# Shaping an antibody interface on adenosylcobinamide kinase

An arginine ends the target's chain, and both antibody domains reach for it: VH lies against it while VL forms a backbone hydrogen bond with it. The target is adenosylcobinamide kinase/adenosylcobinamide-phosphate guanylyltransferase from Bacillales, and the binder is an antibody Fv.

Target sequence: MHIFFGGAHNGKREYVKRLLGEKEAEWIEAGGLEKLPHPRRGTVVLAGMESYLSKNHSVEEEAVSDVMRFVDAADRDSLVLIITDIGRGIVPVDAHERWLRDTCGRLNQRLFKKAGRITRIWYGLAEEIR

Starting design: VH: QVQLVQSGAEVKKPGSSVKVSCKASGGTFSNEAIHWVRQAPGQGLEYLGYIVVMIDVTNYNEKFKGRVTITADKSTSTAYMELSSLRSEDTAVYYCARIRLVVTPKDSDYWGQGTMVTVSS VL: DVVMTQSPLSLPVTLGQPASISCRSSQSRVNIFGNHLLYWFQQRPGQSPRRLIYKASNRDSGVPDRFSGSGSGTDFTLKISRVEAEDVGVYYCMQEVGTLNTFGQGTKLEIK

Predicted starting complex, target first:
């Protein structure tokens, strides 16, 4: 599993698209979905998990189980996650936004522990940190 | 240029713990994954685990799970490896290393000088 | 668990002659780009290890062109076209497996 992460609007999706080039991949933009699909075999890219969780969950255990079910069903060696770091800046006033920030923080730690490769995207630059 | 400087040699008794330090200089410590590798006298290299400093993520070789703890202190640019419940078989040189896949930018690997840990009764 | 098996474990070579070191993995490992996650390291006597080859066949910066890596799937080879005195040491293959790394047993290269 390869994770690409960074702040919003840092060009993560564009970088991964360029890196994959013409390679066949199932691209899943989760932010508009009510349910994660069962991943195909081969290369799968999952992005927008933060918006997906914000829309579809309010209980951390259920949110984590939902994403981990997807990850466990995927071909781990061919799985790409695009993760937006939402834990930076001022703590949100809204309770659901605080829940999302904390939930994503804990979920991301579990995902990072399962990643063979981790690449940080920062202002359009890519840096391997694992 | 990145440099990794490790703490000095240690002599320990069985059942005790050791904590080896690895101080980084000449680079951006928070962007590093610090790997730990050991080598018993006359033996090959054995991988222990790593820490990804920026995100505080660790993974350990299953052989050492429960005995090894890897940490990092960003304020001092120092990584640590602690091995508990020491046995004579843990006598080895312990290395810290920065090992990257060279994708972009191109980077060489960097290794500490090694820390000899001797476990004897 | 992935097992890395090197052959030979001891390699005496005459100066100026070629040397070849084999590494076999119990599993084929590639990243999403099709690159083999296999590396070669050199450890000279009394020194820390140094990476020579990354992704099976790419020489690291500053590594002499007499070193070459090849192979795919489960079988990989490090070759030295003409052994020099400075090449004495132990050579290790390593493979990235999931979130961890595994070294081969090492091959001790000596001058006859």
């Amino acid at each position: 599993m390869h994770i690409f992460f960074g702040g919003a609007h840092n060009g993560k999706r564009e970088y991964v698209k360029r890196l994959l080039g013409e390679k066949e991949a199932e691209w899943i933009e989760a932010g508009g979905l009510e349910k994660l699909p069962h991943p195909r075999r081969g290369t799968v890219v999952l992005a927008g998990m933060e918006s997906y969780l914000s829309k579809n969950h309010s209980v951390e255990e259920e949110a984590v189980s939902d994403v981990m079910r997807f990850v466990d069903a995927a071909d781990r060696d061919s799985l790409v996650l695009i993760i937006t770091d939402i834990g930076r800046g001022i703590v949100p006033v809204d309770a659901h936004e605080r829940w999302l920030r904390d939930t994503c923080g804990r979920l991301n730690q579990r995902l990072f522990k399962k990643a063979g490769r981790i690449t940080r995207i920062w202002y359009g630059l890519a840096e391997e940190i694992r | 240029q990145v440099q990794l400087v490790q703490s000095g040699a240690e002599v320990k008794k069985p059942g005790s713990s050791v904590k080896v330090s690895c101080k980084a200089s000449g680079g951006t410590f928070s962007n590093e994954a610090i790997h730990w590798v050991r080598q018993a006298p006359g033996q090959g290299l054995e991988y222990l685990g790593y820490i990804v400093v920026m995100i505080d993520v660790t993974n350990y070789n299953e052989k050492f799970k429960g005995r090894v703890t890897i940490t990092a202190d960003k304020s001092t640019s120092t990584a640590y490896m602690e091995l508990s419940s020491l046995r004579s078989e843990d006598t080895a040189v312990y290395y810290c290393a920065r090992i990257r896949l060279v994708v972009t930018p191109k980077d060489s690997d960097y290794w500490g000088q090694g820390t000899m840990v001797t476990v004897s009764s | 668990d992935v097992v890395m098996t090197q052959s030979p474990l001891s390699l005496p070579v005459t100066l100026g002659q070629p040397a070849s070191i084999s590494c076999r993995s119990s599993q084929s490992r590639v990243n999403i780009f099709g690159n083999h996650l296999l590396y070669w390291f050199q450890q000279r006597p009394g020194q820390s290890p140094r990476r020579l080859i990354y992704k099976a066949s790419n020489r690291d910066s500053g590594v002499p062109d007499r070193f070459s890596g090849s192979g795919s799937g489960t079988d990989f080879t490090l070759k030295i076209s003409r052994v020099e005195a400075e090449d004495v040491g132990v050579y290790y293959c390593m493979q990235e497996v999931g979130t961890l790394n595994t070294f081969g047993q090492g091959t001790k290269l000596e001058i006859k």

All structures and outcomes here are computed rather than measured, with each change in binding reflecting how a predictive model rates that variant's interface. Binder residues carry VH or VL and are numbered sequentially along each chain; residues without a prefix belong to the target. Each step mutates the current lead, which is initially the starting design.

## CDR-H2 and the surrounding loops

What happens when VH N59Y is paired with VL I32W? VH N59 hydrogen-bonds to the backbone of helix residue K113, while VL I32 rests against S78 and V80 and makes a backbone hydrogen bond with K23. The pair ranks worse than the starting design. The model cannot place this variant reliably, so crowding by either aromatic ring is only a possibility.

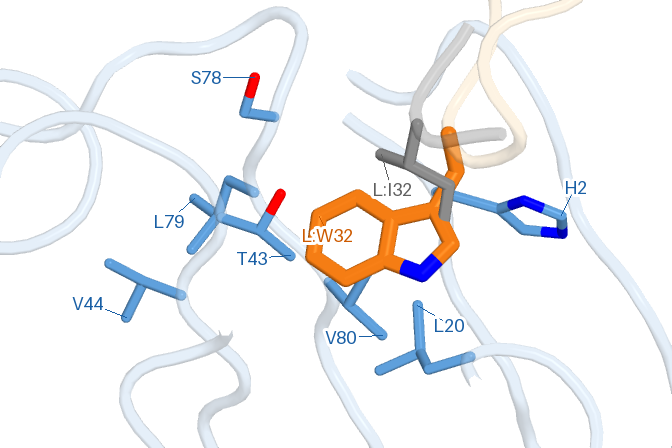
VL I32W is laid onto the earlier pose near L20, S78 and V80, with the old side chain gray, the new one orange and target residues blue. Each close-up shows one of several predicted models, with close polar atoms joined by dashes; a bond that most other predictions lack is treated as absent in the text.

How do VH V52L and VL G98S fare together? VH V52 sits against I129 and R130 in the target's terminal strand, and VL G98, in CDR-L3, grazes G116. The calculation disfavors the combination. Both mutations add bulk, but without a dependable structure or separate tests, neither can be singled out.

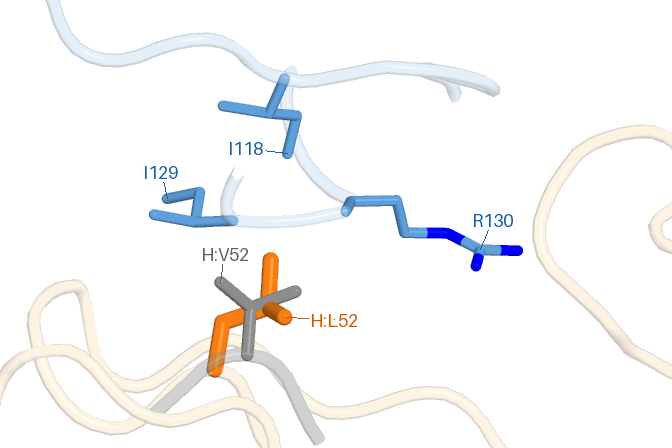
VH V52L is shown with I118, I129 and R130.

What does VH N59S do on its own? It shortens the side chain that bonds to the K113 backbone, and it is expected to reduce affinity. The resulting binding geometry is uncertain, though serine may be too short to reach the same partner.

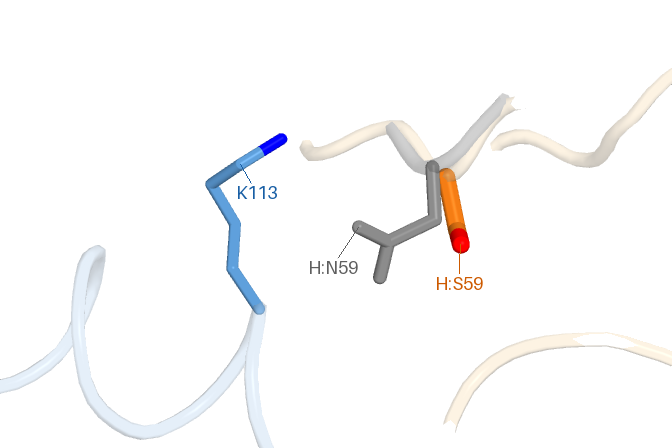
VH N59S is overlaid on the earlier pose beside K113.

And a much larger residue there, with VH N59W? This mutation also replaces the amide that meets K113. It ranks worse, and the starting design remains the current lead. Again the model settles on no clear arrangement, but losses with both a smaller and a larger residue suggest that asparagine's particular geometry matters.

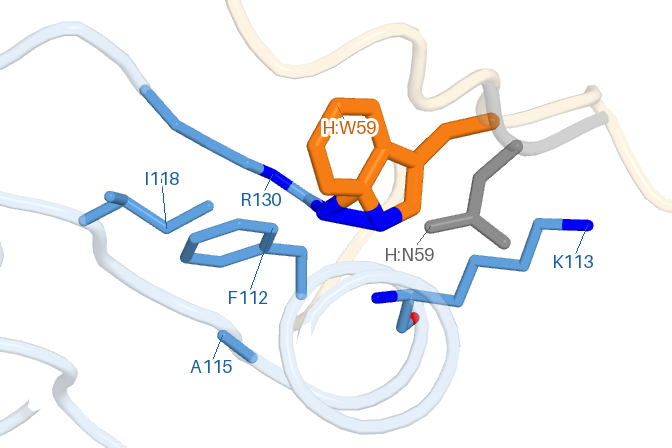
VH N59W appears among F112, K113, A115, I118 and R130.

What follows from changing charges with VH V57K and VH R100E? VH V57 nestles against F112 and K113, while VH R100, in CDR-H3, only brushes E128. The variant is disfavored and set aside. Its contacts cannot be read with confidence, although lysine near K113 and glutamate near E128 could each bring like charges together.

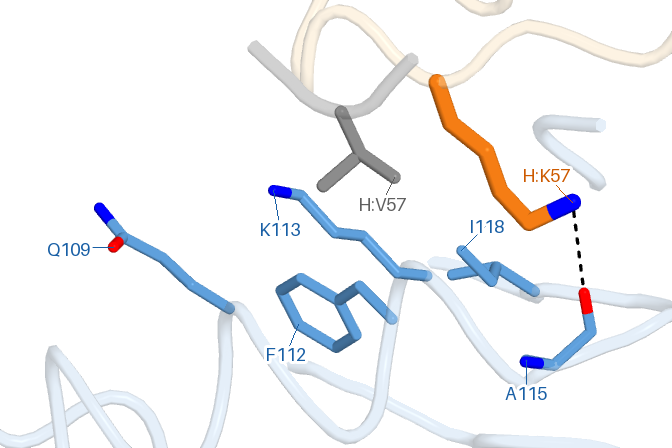
VH V57K is drawn with Q109, F112, K113, A115 and I118.

## The CDR3 loops near G116 and R117

How does CDR-H3 respond to VH L101Y? The leucine lies against R117 and makes a backbone hydrogen bond with E128. The mutant ranks far better and becomes the current lead. Tyrosine keeps both interactions, while VH A33 now contacts R130 and VH R100 settles against E128. An aromatic ring offers arginine a broad, flat surface, which may help seat the loop along the target's strands.

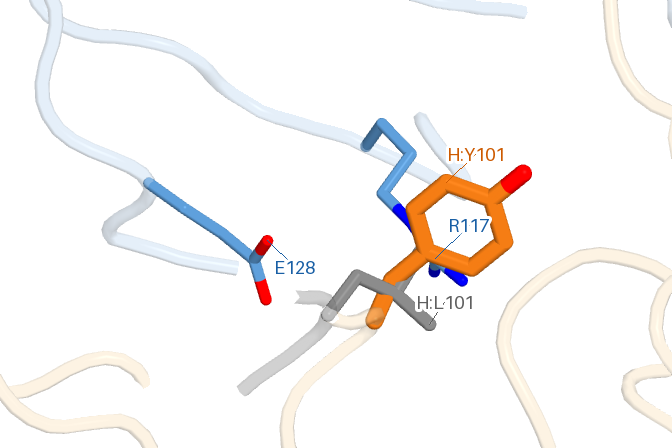
VH L101Y is shown beside R117 and E128.

What is the effect of VL E96M in CDR-L3? In the current lead, this glutamate forms a salt bridge with R117. The mutation is expected to reduce affinity sharply. Methionine touches G116, R117 and R130, but the salt bridge is gone, as is the packing of VH A33 with R130, VH M54 with I129 and VH R100 with E128. Nonpolar contact seems a poor substitute for a negative charge beside these arginines.

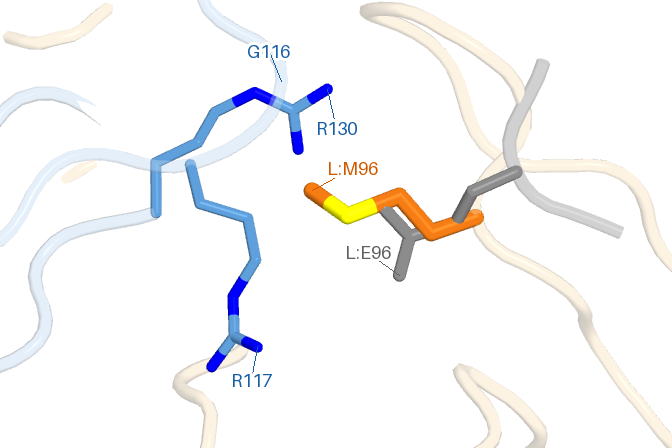
VL E96M is pictured with G116, R117 and R130.

What about VL G98L, further along that loop? The glycine makes only glancing contact with G116. The calculation strongly disfavors the change. Leucine merely skims A115 and G116, and VH R100 loses its packing against E128. The loop may need glycine's small size or backbone freedom, which would also fit the earlier pair containing serine here.

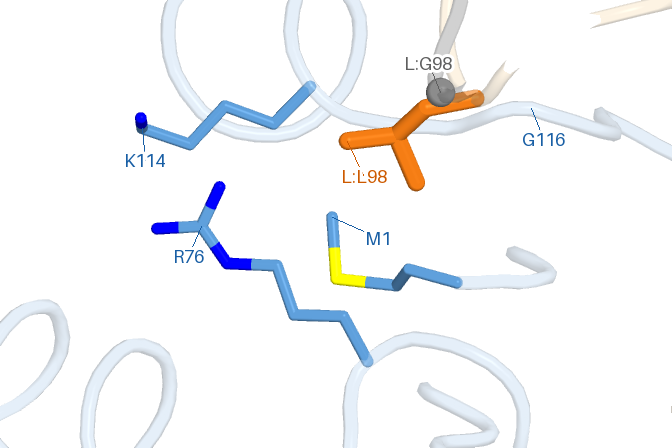
VL G98L is shown with M1, R76, K114 and G116.

## The CDR1 loops

How does the interface take the tyrosines of VH N31Y and VL I32Y? VH N31 starts out touching and hydrogen-bonding to E127, and VL I32 lying against S78 and V80. This pair ranks far worse and is dropped. No trustworthy pose emerges. Both variants with an aromatic at VL 32 have lost ground, but each carries another mutation that could be responsible.

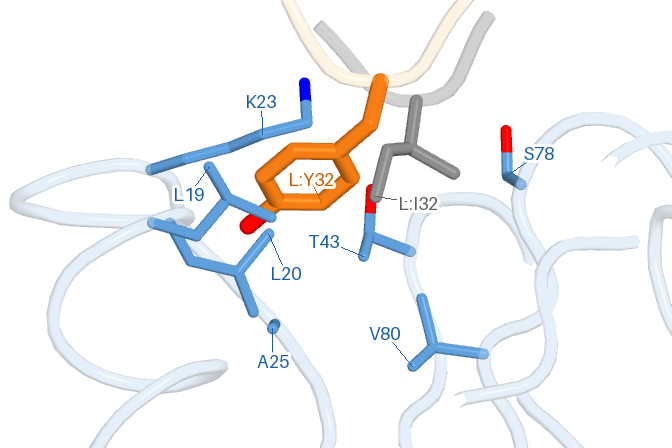
VL I32Y is laid onto the earlier pose near L19, L20, K23, S78 and V80.

What comes of VL F33L, next door? The phenylalanine leans on L19 and L20 in a target helix. The mutation is expected to enhance affinity, and it joins VH L101Y in the current lead. Leucine retains both partners, and neighboring VL I32 gains contact with F4. The smaller side chain probably lets CDR-L1 fit this hydrophobic patch more closely.

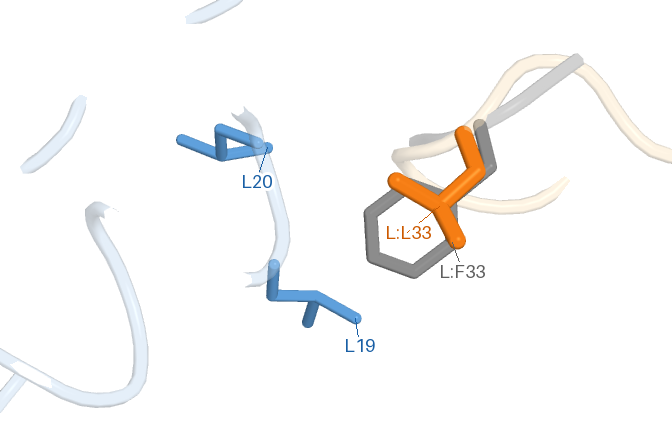
VL F33L is drawn beside L19 and L20.

## Around the target's terminal strand

What does trimming CDR-H3 with VH R100A do? The arginine now rests on E128 and hydrogen-bonds to its backbone. Alanine is strongly disfavored by the calculation. It has no lasting contact with the target, suggesting that this position needs a long, hydrogen-bonding side chain. Positive charge may also suit this acidic stretch, consistent with the earlier pair containing VH R100E.

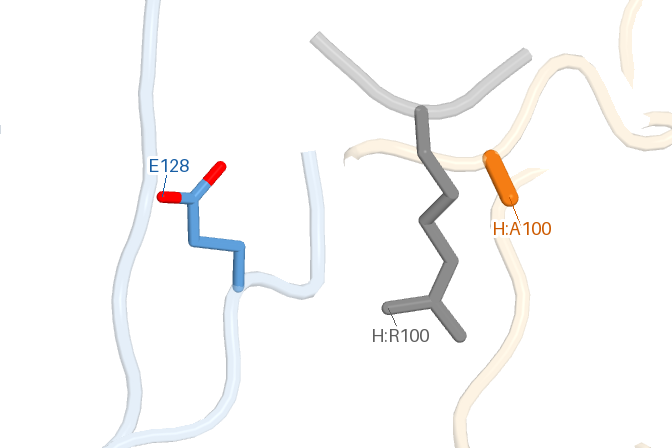
VH R100A is shown with E128.

How does VH V102G compare? The valine touches E128 and also makes a backbone hydrogen bond with it. The variant ranks about the same, so the current lead keeps valine. Glycine preserves the hydrogen bond but gives up the packing, and VH I55 loses contact with F5. The backbone appears to matter more here than the side chain.

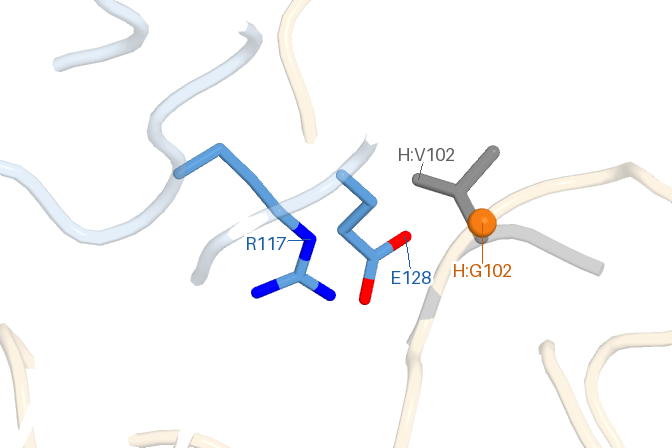
VH V102G appears beside R117 and E128.

What happens when CDR-H2 takes both VH Y50D and VH M54W? VH Y50 lies against R130, and VH M54 against R120 and I129. Together the mutations are expected to reduce affinity greatly. Aspartate forms a salt bridge with R130, tryptophan adds contact with F5, and VH R100 bonds to the G116 backbone. However, VH I55 loses F5, and VH T58 and VH N59 lose their hydrogen bonds to K113. The new interactions may pull the loop off its helix anchor, though either mutation could be the cause.

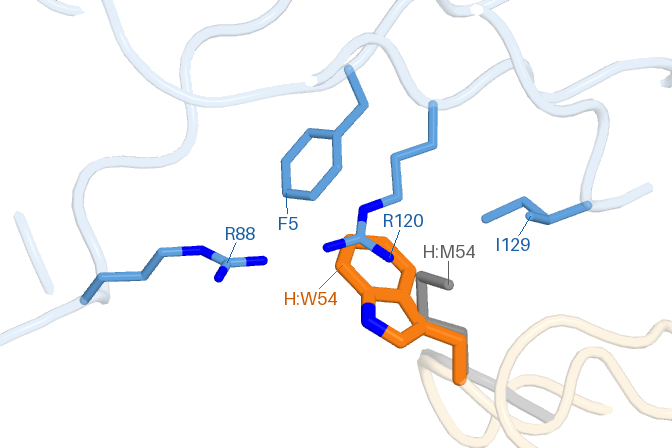
VH M54W is pictured with F5, R88, R120 and I129.

## The rim of the site

What results from VH E32M with VL N31D? Both CDR1 positions are peripheral, with VH E32 just reaching I129 and VL N31 just reaching D77. The calculation favors the pair, and both mutations enter the current lead. The new residues make the same faint contacts, so these do not explain the gain, and neither mutation can take the credit alone.

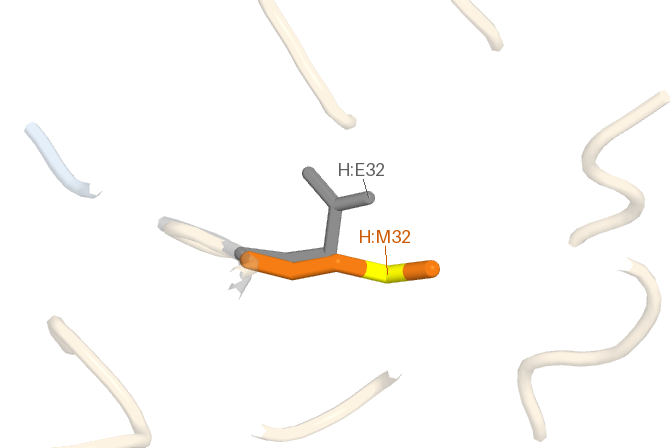
VH E32M is shown with no target residue close enough to be drawn.

## Around K113 and R117

How do the conservative mutations VH V57L and VH Y101F fare? VH V57 contacts F112 and K113, while VH Y101 lies on R117 and keeps its backbone bond with E128. The pair ranks worse and is not kept. Both replacements hold those contacts, and VH Y50 gains a hydrogen bond to R130. Yet VH A33 loses R130, and VH I55 loses both F5 and its backbone bond to Q109. The larger leucine may shift CDR-H2, or the missing hydroxyl may matter.

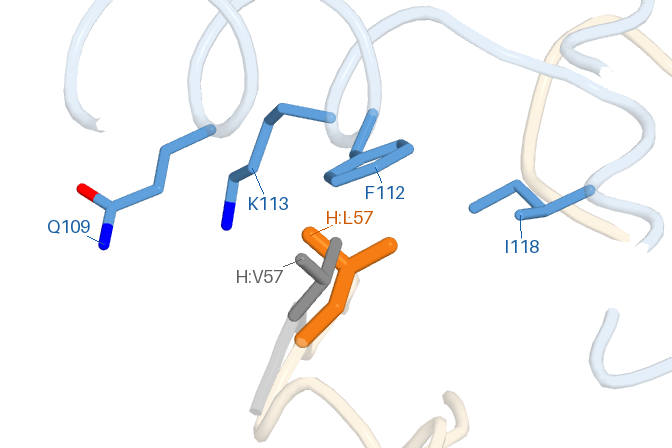
VH V57L is drawn with Q109, F112, K113 and I118.

What does VH N59Y do without an accompanying mutation? The asparagine still bonds to the K113 backbone. Tyrosine is disfavored, leaving the current lead unchanged. It scarcely meets K113, and VH T58 also loses its bond to that residue. R130 gains a hydrogen bond from VH Y50 and a salt bridge with VL E96, apparently without compensating. As with serine and tryptophan, the likely cost is the loss of a well-placed amide.

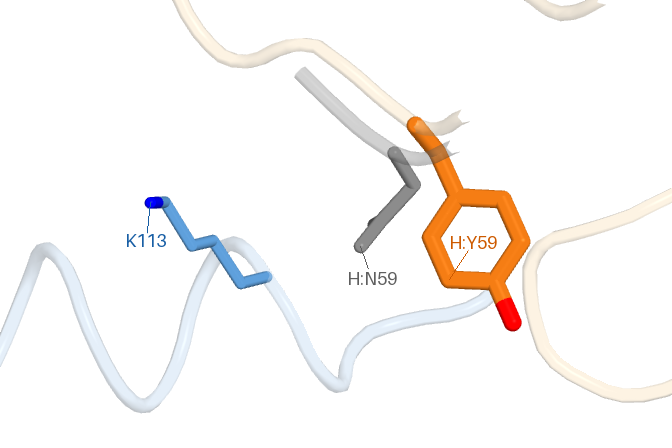
VH N59Y is shown beside K113.

## The whole interface

The best design of the series carries VH E32M, VH L101Y, VL N31D and VL F33L. It ranks far better than the start, and its interface is predicted with confidence.

Its sequence: VH: QVQLVQSGAEVKKPGSSVKVSCKASGGTFSNMAIHWVRQAPGQGLEYLGYIVVMIDVTNYNEKFKGRVTITADKSTSTAYMELSSLRSEDTAVYYCARIRYVVTPKDSDYWGQGTMVTVSS VL: DVVMTQSPLSLPVTLGQPASISCRSSQSRVDILGNHLLYWFQQRPGQSPRRLIYKASNRDSGVPDRFSGSGSGTDFTLKISRVEAEDVGVYYCMQEVGTLNTFGQGTKLEIK

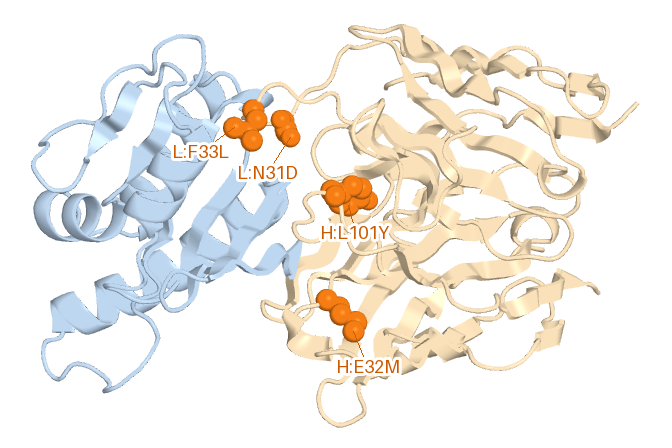
The whole complex is shown with the target pale blue, the binder pale orange and side chains that differ from the start as orange spheres.

Around R117 and the terminal strand, the predictions favor tyrosine at VH 101, glutamate at VL 96 and arginine at VH 100, which pairs with E127 in the best design. VH 102 seems to contribute mainly through its backbone. Against L19 and L20, leucine is preferred to phenylalanine at VL 33. At the rim, VH M32 and VL D31 are supported only as a pair.

In CDR-H2, the predictions favor asparagine at VH 59 to hold the K113 backbone, with VH Y50, VH V52, VH M54, VH I55 and VH V57 supplying largely nonpolar contact. They argue against replacing that asparagine, removing the charge at VL 96 or VH 100, or enlarging VL G98. Larger residues at VL 32, VH 52, VH 54 and VH 57 also look unpromising, though that evidence comes only from paired mutations. Added contacts are not favored where they come at the expense of the hydrogen bonds to Q109 or K113.